# A nanobody against a Flavobacterium DUF3592 protein

A phenylalanine on a strand of the target, a DUF3592 domain-containing protein from Flavobacterium, meets all three CDR loops of the nanobody studied here.

Target sequence: MTGVLYLMGLKSWNNRLKEIAFIKQDFGITKGIVTKKKTYKGHSVSLQYFVEGIFYEGKDGFDKKYQNDFEEGDSITIKYSRIKPELIINQFNTNY

Starting nanobody: EVQLVESGGGLVQAGGSLRLSCVASGITISSHVLAWYRQPPGNERDWVATITEGMTAYADSVKGRFTVSRDNAKNTLYLQMNSLEPEDTATYYCWDQNTKIWGQGTLVTVSS

Predicted structure:
Amino acid sequence: MTGVLYLMGLKSWNNRLKEIAFIKQDFGITKGIVTKKKTYKGHSVSLQYFVEGIFYEGKDGFDKKYQNDFEEGDSITIKYSRIKPELIINQFNTNY
Amino acid sequence: EVQLVESGGGLVQAGGSLRLSCVASGITISSHVLAWYRQPPGNERDWVATITEGMTAYADSVKGRFTVSRDNAKNTLYLQMNSLEPEDTATYYCWDQNTKIWGQGTLVTVSS
Repeated sequence: MTGVLYLMGLKSWNNRLKEIAFIKQDFGITKGIVTKKKTYKGHSVSLQYFVEGIFYEGKDGFDKKYQNDFEEGDSITIKYSRIKPELIINQFNTNY
Repeated sequence: EVQLVESGGGLVQAGGSLRLSCVASGITISSHVLAWYRQPPGNERDWVATITEGMTAYADSVKGRFTVSRDNAKNTLYLQMNSLEPEDTATYYCWDQNTKIWGQGTLVTVSS
């Protein structure tokens, strides 16, 4: 079981690295509204935003050193993939 | 069958105002993502405004002049257009992002 959980963690991390590479190839910048911030057992943010009039919901992590720099309801800067706009990186996710 | 029917278009002088309506049937719009688009004569359809349950967004060209809203009891989307300019001349369409259905459009002509 421990080995399976470790391998599942590596697969999830590898998938996220592919998503980030995908975003970096061709991205736009917009503002997203924070709809949920999680600081328990991880650091994640859920966002609602528009890309050329189309509504999206996306999720990302953030660096814990910024956990007090924004709250639910705040507008924060995100990069979104122009190819797949549901893939985003927000301004407080600096670990890539 | 889902239908969206726009109305309220017409001829108006520059500087004037119009309110467009989009009446929906076959859906309840209260939780839907709804938008206005416009197509100027001989041009592509351009995004104007979008409304969700908790957010609105506007194209830069209409910010401060246009307001999108809805009345859930009447199942109707609105676009209040103020300080109209000749460049606002277009056929205006409503669009439901959830169903991908378009209305048939209403023509707005702004004369100088």

Every structure and binding outcome below is a prediction, with no measured affinity behind it. Numbering runs sequentially along each chain and follows no antibody scheme.

That phenylalanine is target F55. Binder V33 (CDR1), T52 (CDR2) and Q97 (CDR3) lie against it, and Q97 hydrogen-bonds to its backbone. Target F50 meets binder T50, T52, M55 and A57, all in CDR2. Between the two phenylalanines, target E52 and G53 sit in a loop that touches the binder's framework residue W47.

Each trial makes one or two substitutions in the template, meaning the best design so far.

## Trial 1: T56V

Say we engineer T56V into the binder: gain, loss, or no real change in predicted binding? No real change. This CDR2 threonine only grazes target F50, as does the similarly shaped valine, so the hydroxyl seems to matter little. The starting design remains the template.

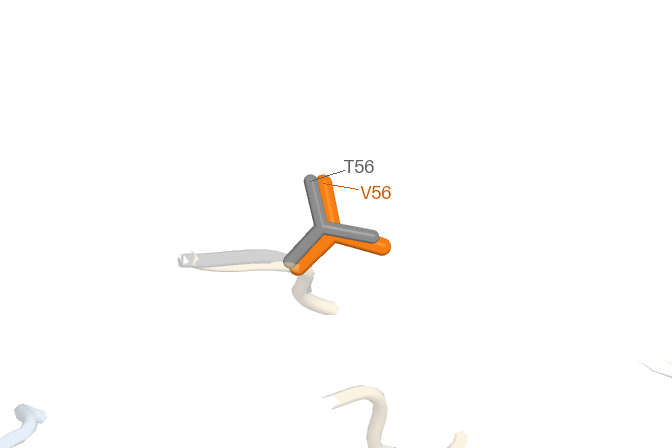
T56V, with the old side chain gray and the new one orange; target residues, blue in close-ups, are too distant to be drawn here. Only one of the repeated predictions is pictured each time, with dashes for its possible hydrogen bonds; the description keeps to bonds found in a majority of the models.

## Trial 2: V33A

Would V33A disrupt binding to the target? No, it is predicted to enhance binding. Alanine keeps valine's contact with target F55, while binder W47 loses its contact with target E52. The smaller side chain may let the aromatic ring settle more comfortably against CDR1. V33A joins the template.

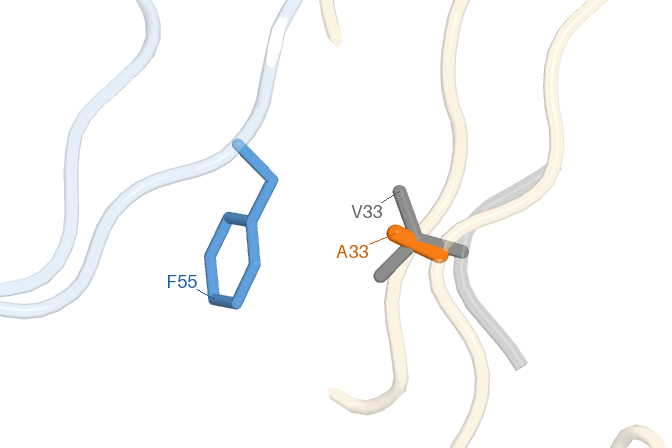
V33A beside target F55.

## Trial 3: T50S/T52I

Verdict on T50S/T52I? Strongly detrimental to predicted binding. Like threonine, binder S50 touches target F50 and hydrogen-bonds to the G53 backbone, and I52 still meets both phenylalanines. New contacts even appear, from binder W47, M55 and Q97 to target E52, F55 and I54, respectively. The contacts do not explain this loss, and the template is unchanged.

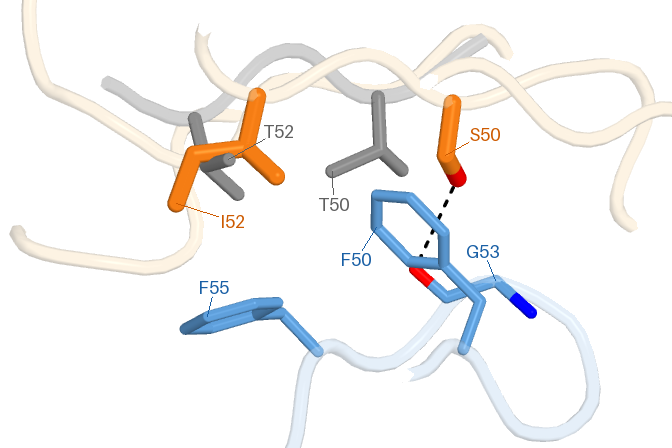
T50S/T52I with target F50, G53 and F55.

## Trial 4: A57W/Q97Y

Could A57W/Q97Y cost the binder some of its grip? Yes, the modelled grip loosens sharply. In the template, A57 rests on target F50 and Q97 bonds to the backbone of target F55. The variant cannot be placed reliably on the target. Two bulky rings might crowd the interface, but neither can be blamed alone, and neither is kept.

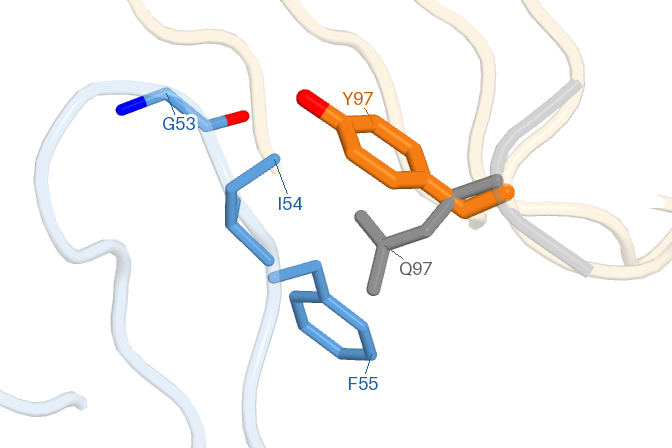
Q97Y laid onto the earlier design's pose, near target G53, I54 and F55.

## Trial 5: T50I/T52I

Is the T50I/T52I variant a poorer binder than the template? Yes, it is predicted to be far poorer. Both threonines contact target F50, and T50 bonds to the backbone of target G53. With isoleucines, no dependable binding arrangement emerges. Added bulk or lost hydroxyls could be responsible, and the template keeps its threonines.

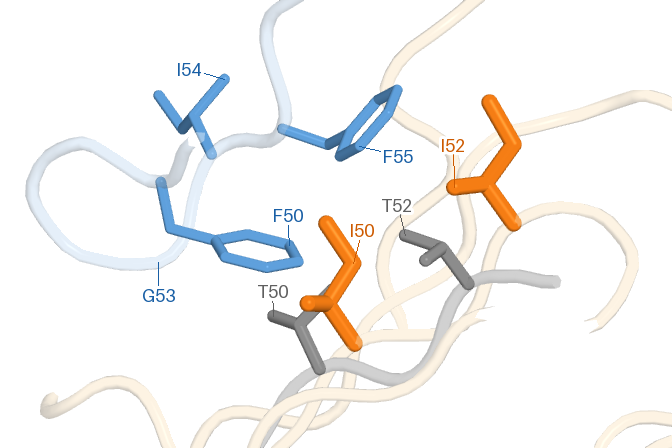
T50I/T52I with target F50, G53, I54 and F55.

## Trial 6: A33L/T50V

Does the A33L/T50V variant retain less affinity than the template? Yes, its expected affinity is much lower. Leucine puts bulk back beside target F55, where trimming helped, and valine has no hydroxyl to offer the backbone of target G53. Either could hurt, but the variant's placement is too uncertain to tell. The pair is dropped.

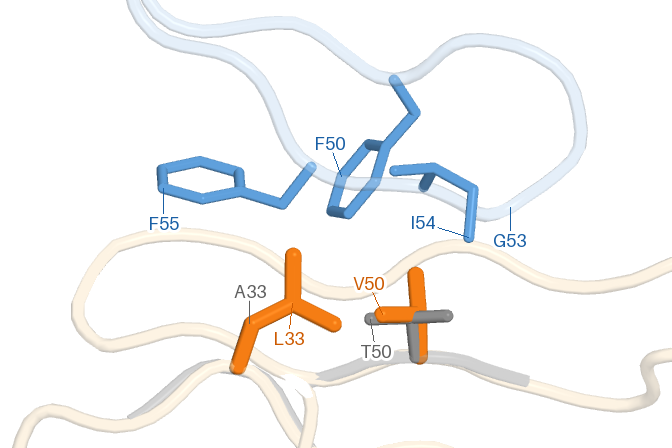
A33L/T50V laid onto the earlier design's pose, with target F50, G53, I54 and F55.

## Trial 7: A57S/Q97N

Say we introduce A57S/Q97N: gain, loss, or no real change? A large loss in predicted binding. Serine brings a polar group to the position facing target F50, and asparagine, one carbon shorter than glutamine, may fall short of target F55. Without a trustworthy model of this complex, both explanations are conjecture. The template stands.

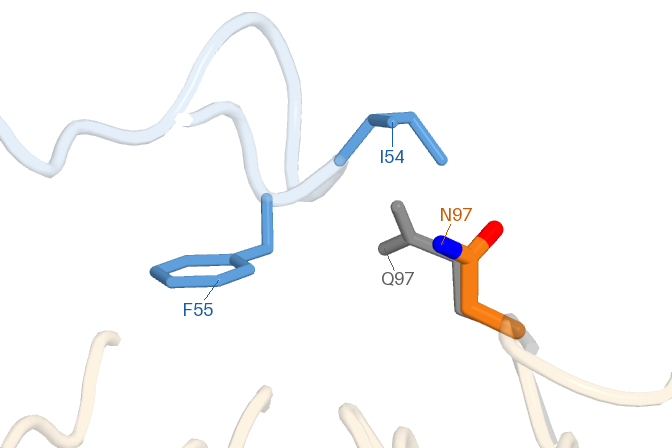
Q97N laid onto the earlier design's pose, beside target I54 and F55.

## Trial 8: T52W

Would T52W disrupt binding? Yes, computed binding is severely disrupted. Binder T52 touches both target F50 and F55, whereas the tryptophan variant finds no convincing position. This substitution comes alone, so the loss traces to position 52, which probably lacks room for an indole ring. It is not carried forward.

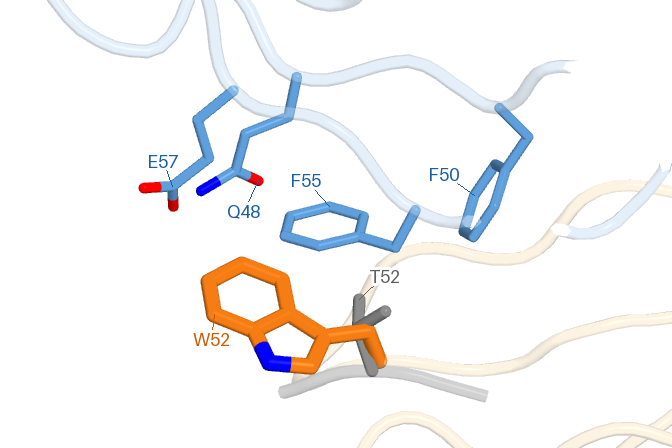
T52W with target Q48, F50, F55 and E57.

## Trial 9: E53K

Verdict on E53K? Neutral for predicted binding. Neither glutamate nor lysine at this CDR2 position makes a lasting contact with the target, which probably explains why reversing the charge does so little here. The template still carries only V33A.

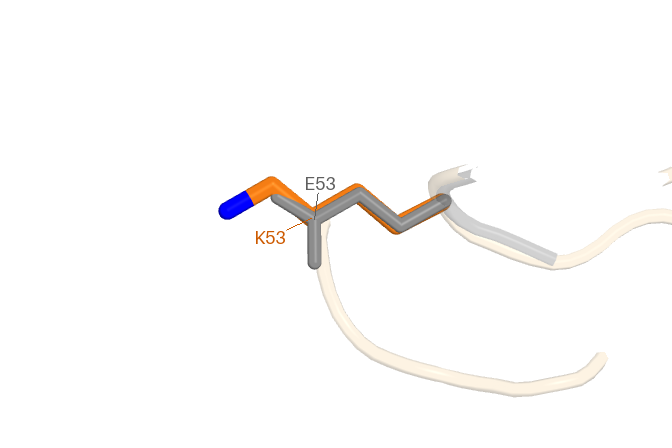
E53K, with no target residue near enough to be drawn.

## Trial 10: T52V/Q97M

Could T52V/Q97M weaken the binder's grip? Yes, the predicted grip is far looser. Both original residues lie against target F55, and the variant's contacts cannot be read with confidence. Valine removes a hydroxyl, and methionine lacks the amide suited to bonding with the target backbone. Extra hydrophobicity is apparently not enough, even beside an aromatic ring, and both substitutions are discarded.

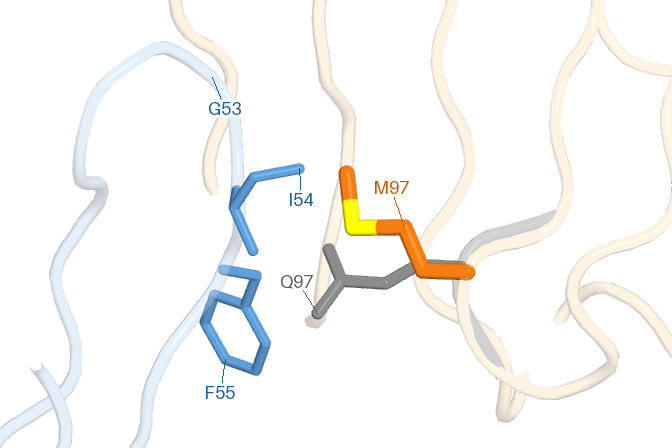
Q97M laid onto the earlier design's pose, near target G53, I54 and F55.

## Trial 11: T50S/Q97F

Is T50S/Q97F a poorer binder than the template? Yes, much poorer by prediction. Binder T50 and Q97 bond to the target backbone at G53 and F55, and changing both leaves the complex ill-defined. Serine keeps a hydroxyl, whereas phenylalanine's side chain cannot form such a bond, but the trial does not separate their effects. The template stays.

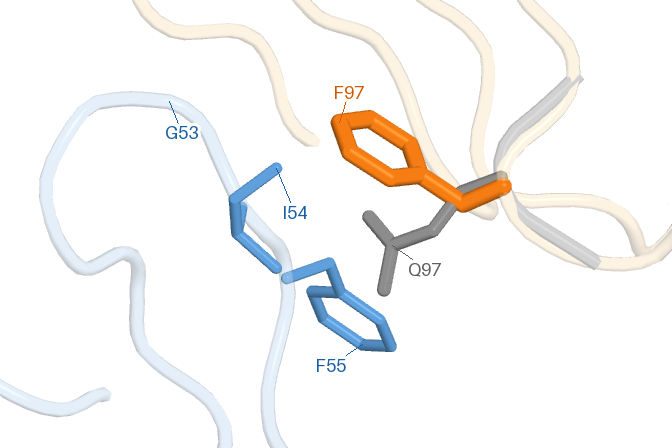
Q97F laid onto the earlier design's pose, near target G53, I54 and F55.

## Trial 12: T56V

With A33 now in place, does the T56V variant retain less affinity than the template? No, its computed affinity is about the same. Threonine and valine again just brush target F50, consistent with a position at the rim of the interface. The template keeps T56.

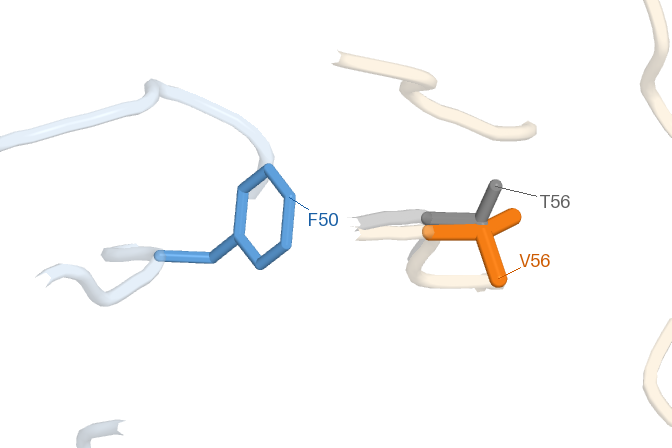
T56V beside target F50.

## Trial 13: A33Y/Q97F

Say we build in A33Y/Q97F: gain, loss, or no real change? A steep loss in modelled binding. Binder A33 and Q97 both touch target F55, and the doubly aromatic variant has no reliable fit. Crowding around that residue and loss of the glutamine's hydrogen bond are both plausible causes. Neither substitution is adopted.

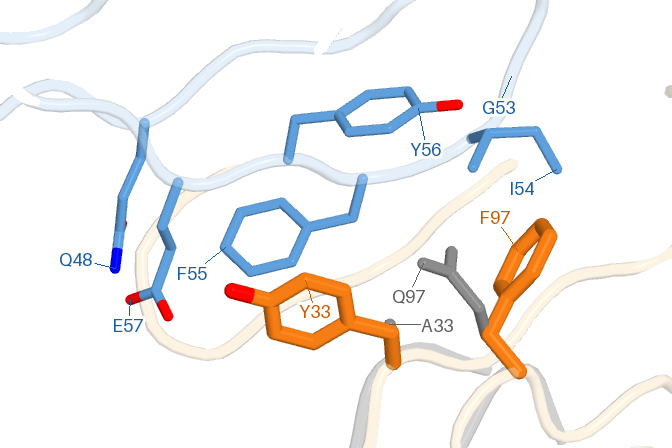
A33Y/Q97F laid onto the earlier design's pose, with target residues including I54, F55 and Y56.

## Trial 14: A33G

Would A33G disrupt binding? Yes, predicted binding suffers badly. Glycine loses alanine's steady contact with target F55, and the binder sits differently on the target. Alanine's methyl group seems to supply useful packing, and glycine may also make CDR1 more flexible. A33 stays in the template.

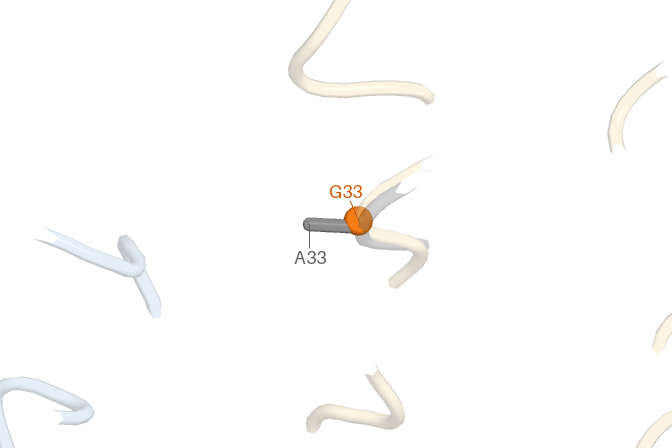
A33G with the old binder laid onto the new pose and no target residue close enough to be drawn.

## Trial 15: T52A/E53K

Verdict on T52A/E53K? Beneficial for predicted binding. Binder A52 keeps threonine's contacts with target F50 and F55. K53 now lies against target Q48 and F55, where glutamate had no stable contact, and binder Q97 gains a contact with target I54.

E53K alone was neutral on this same template, so the gain appears to need T52A. Perhaps the smaller residue lets CDR2 approach closely enough for lysine's long chain to reach the target, although T52A is untested alone. Both substitutions join the template.

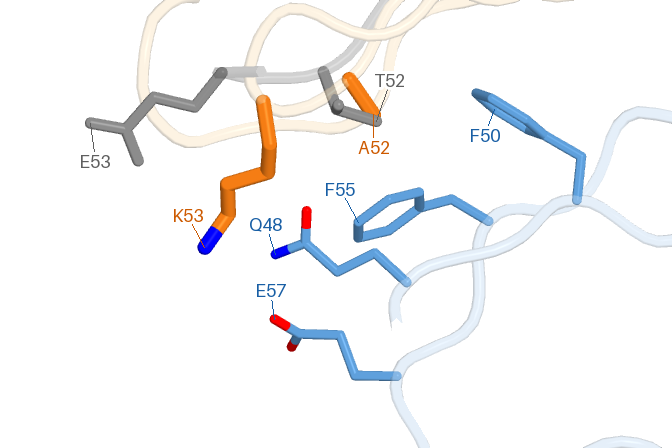
T52A/E53K with target Q48, F50, F55 and E57.

## Trial 16: A33G

Could A33G cost this new template some grip? Yes, the computed grip loosens, though less drastically than in trial 14. Position 33 again loses its hold on target F55, supporting the idea that the methyl group matters. Alanine is retained.

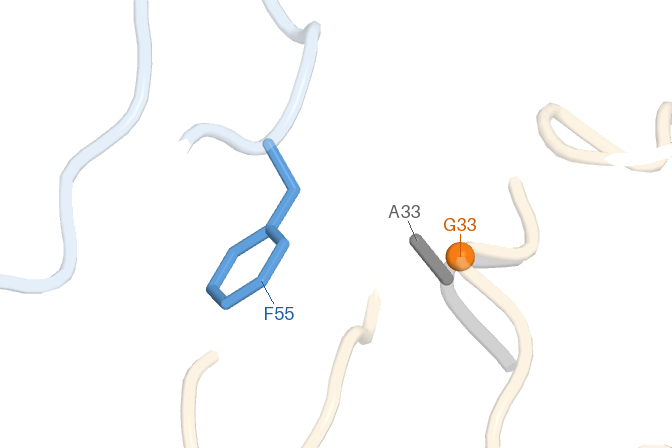
A33G beside target F55.

## Trial 17: T50S/A57Y

Is T50S/A57Y a poorer binder than the template? Yes, it is expected to bind far more weakly. Both positions still touch target F50, and serine preserves the hydrogen bond to the backbone of target G53, so the contacts leave the loss unexplained. The pair is not kept.

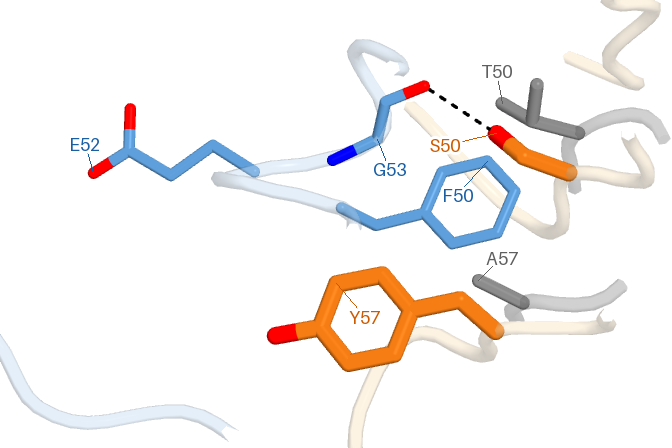
T50S/A57Y with target F50, E52 and G53.

## The resulting design: V33A/T52A/E53K

The best design overall carries V33A/T52A/E53K. It is predicted to bind far better than the starting nanobody, with moderate confidence in the modelled interface.

Final sequence: EVQLVESGGGLVQAGGSLRLSCVASGITISSHALAWYRQPPGNERDWVATIAKGMTAYADSVKGRFTVSRDNAKNTLYLQMNSLEPEDTATYYCWDQNTKIWGQGTLVTVSS

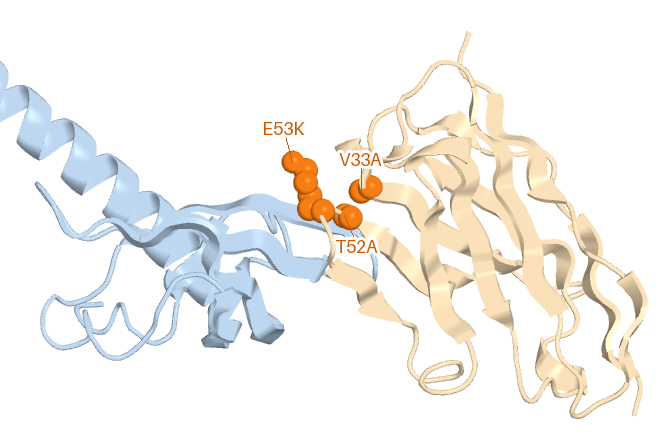
The whole final complex, with the target pale blue, the binder pale orange and the side chains that differ from the start as orange spheres.

## What this target wants from a binder

The predictions favor small side chains against target F50 and F55. At binder position 33, alanine does better than either valine or glycine. At 52, alanine does well when paired with K53, which extends the interface along target Q48 and F55. Position 56 accepts threonine or valine.

They also favor keeping binder T50 and Q97, polar residues that combine packing with hydrogen bonds to the target backbone, and the small A57 against target F50. Every variant altered at these positions fares much worse, though always with two substitutions, so their individual importance is inferred. Binder W47 on target G53, M55 on target I33, Q48 and F50, and W95 on target I54 complete the interface, but are never varied.

The predictions argue against glycine at 33 and tryptophan at 52 and, less directly, against bulky replacements around the two target phenylalanines or trading the hydrogen-bonding side chains for hydrophobic ones.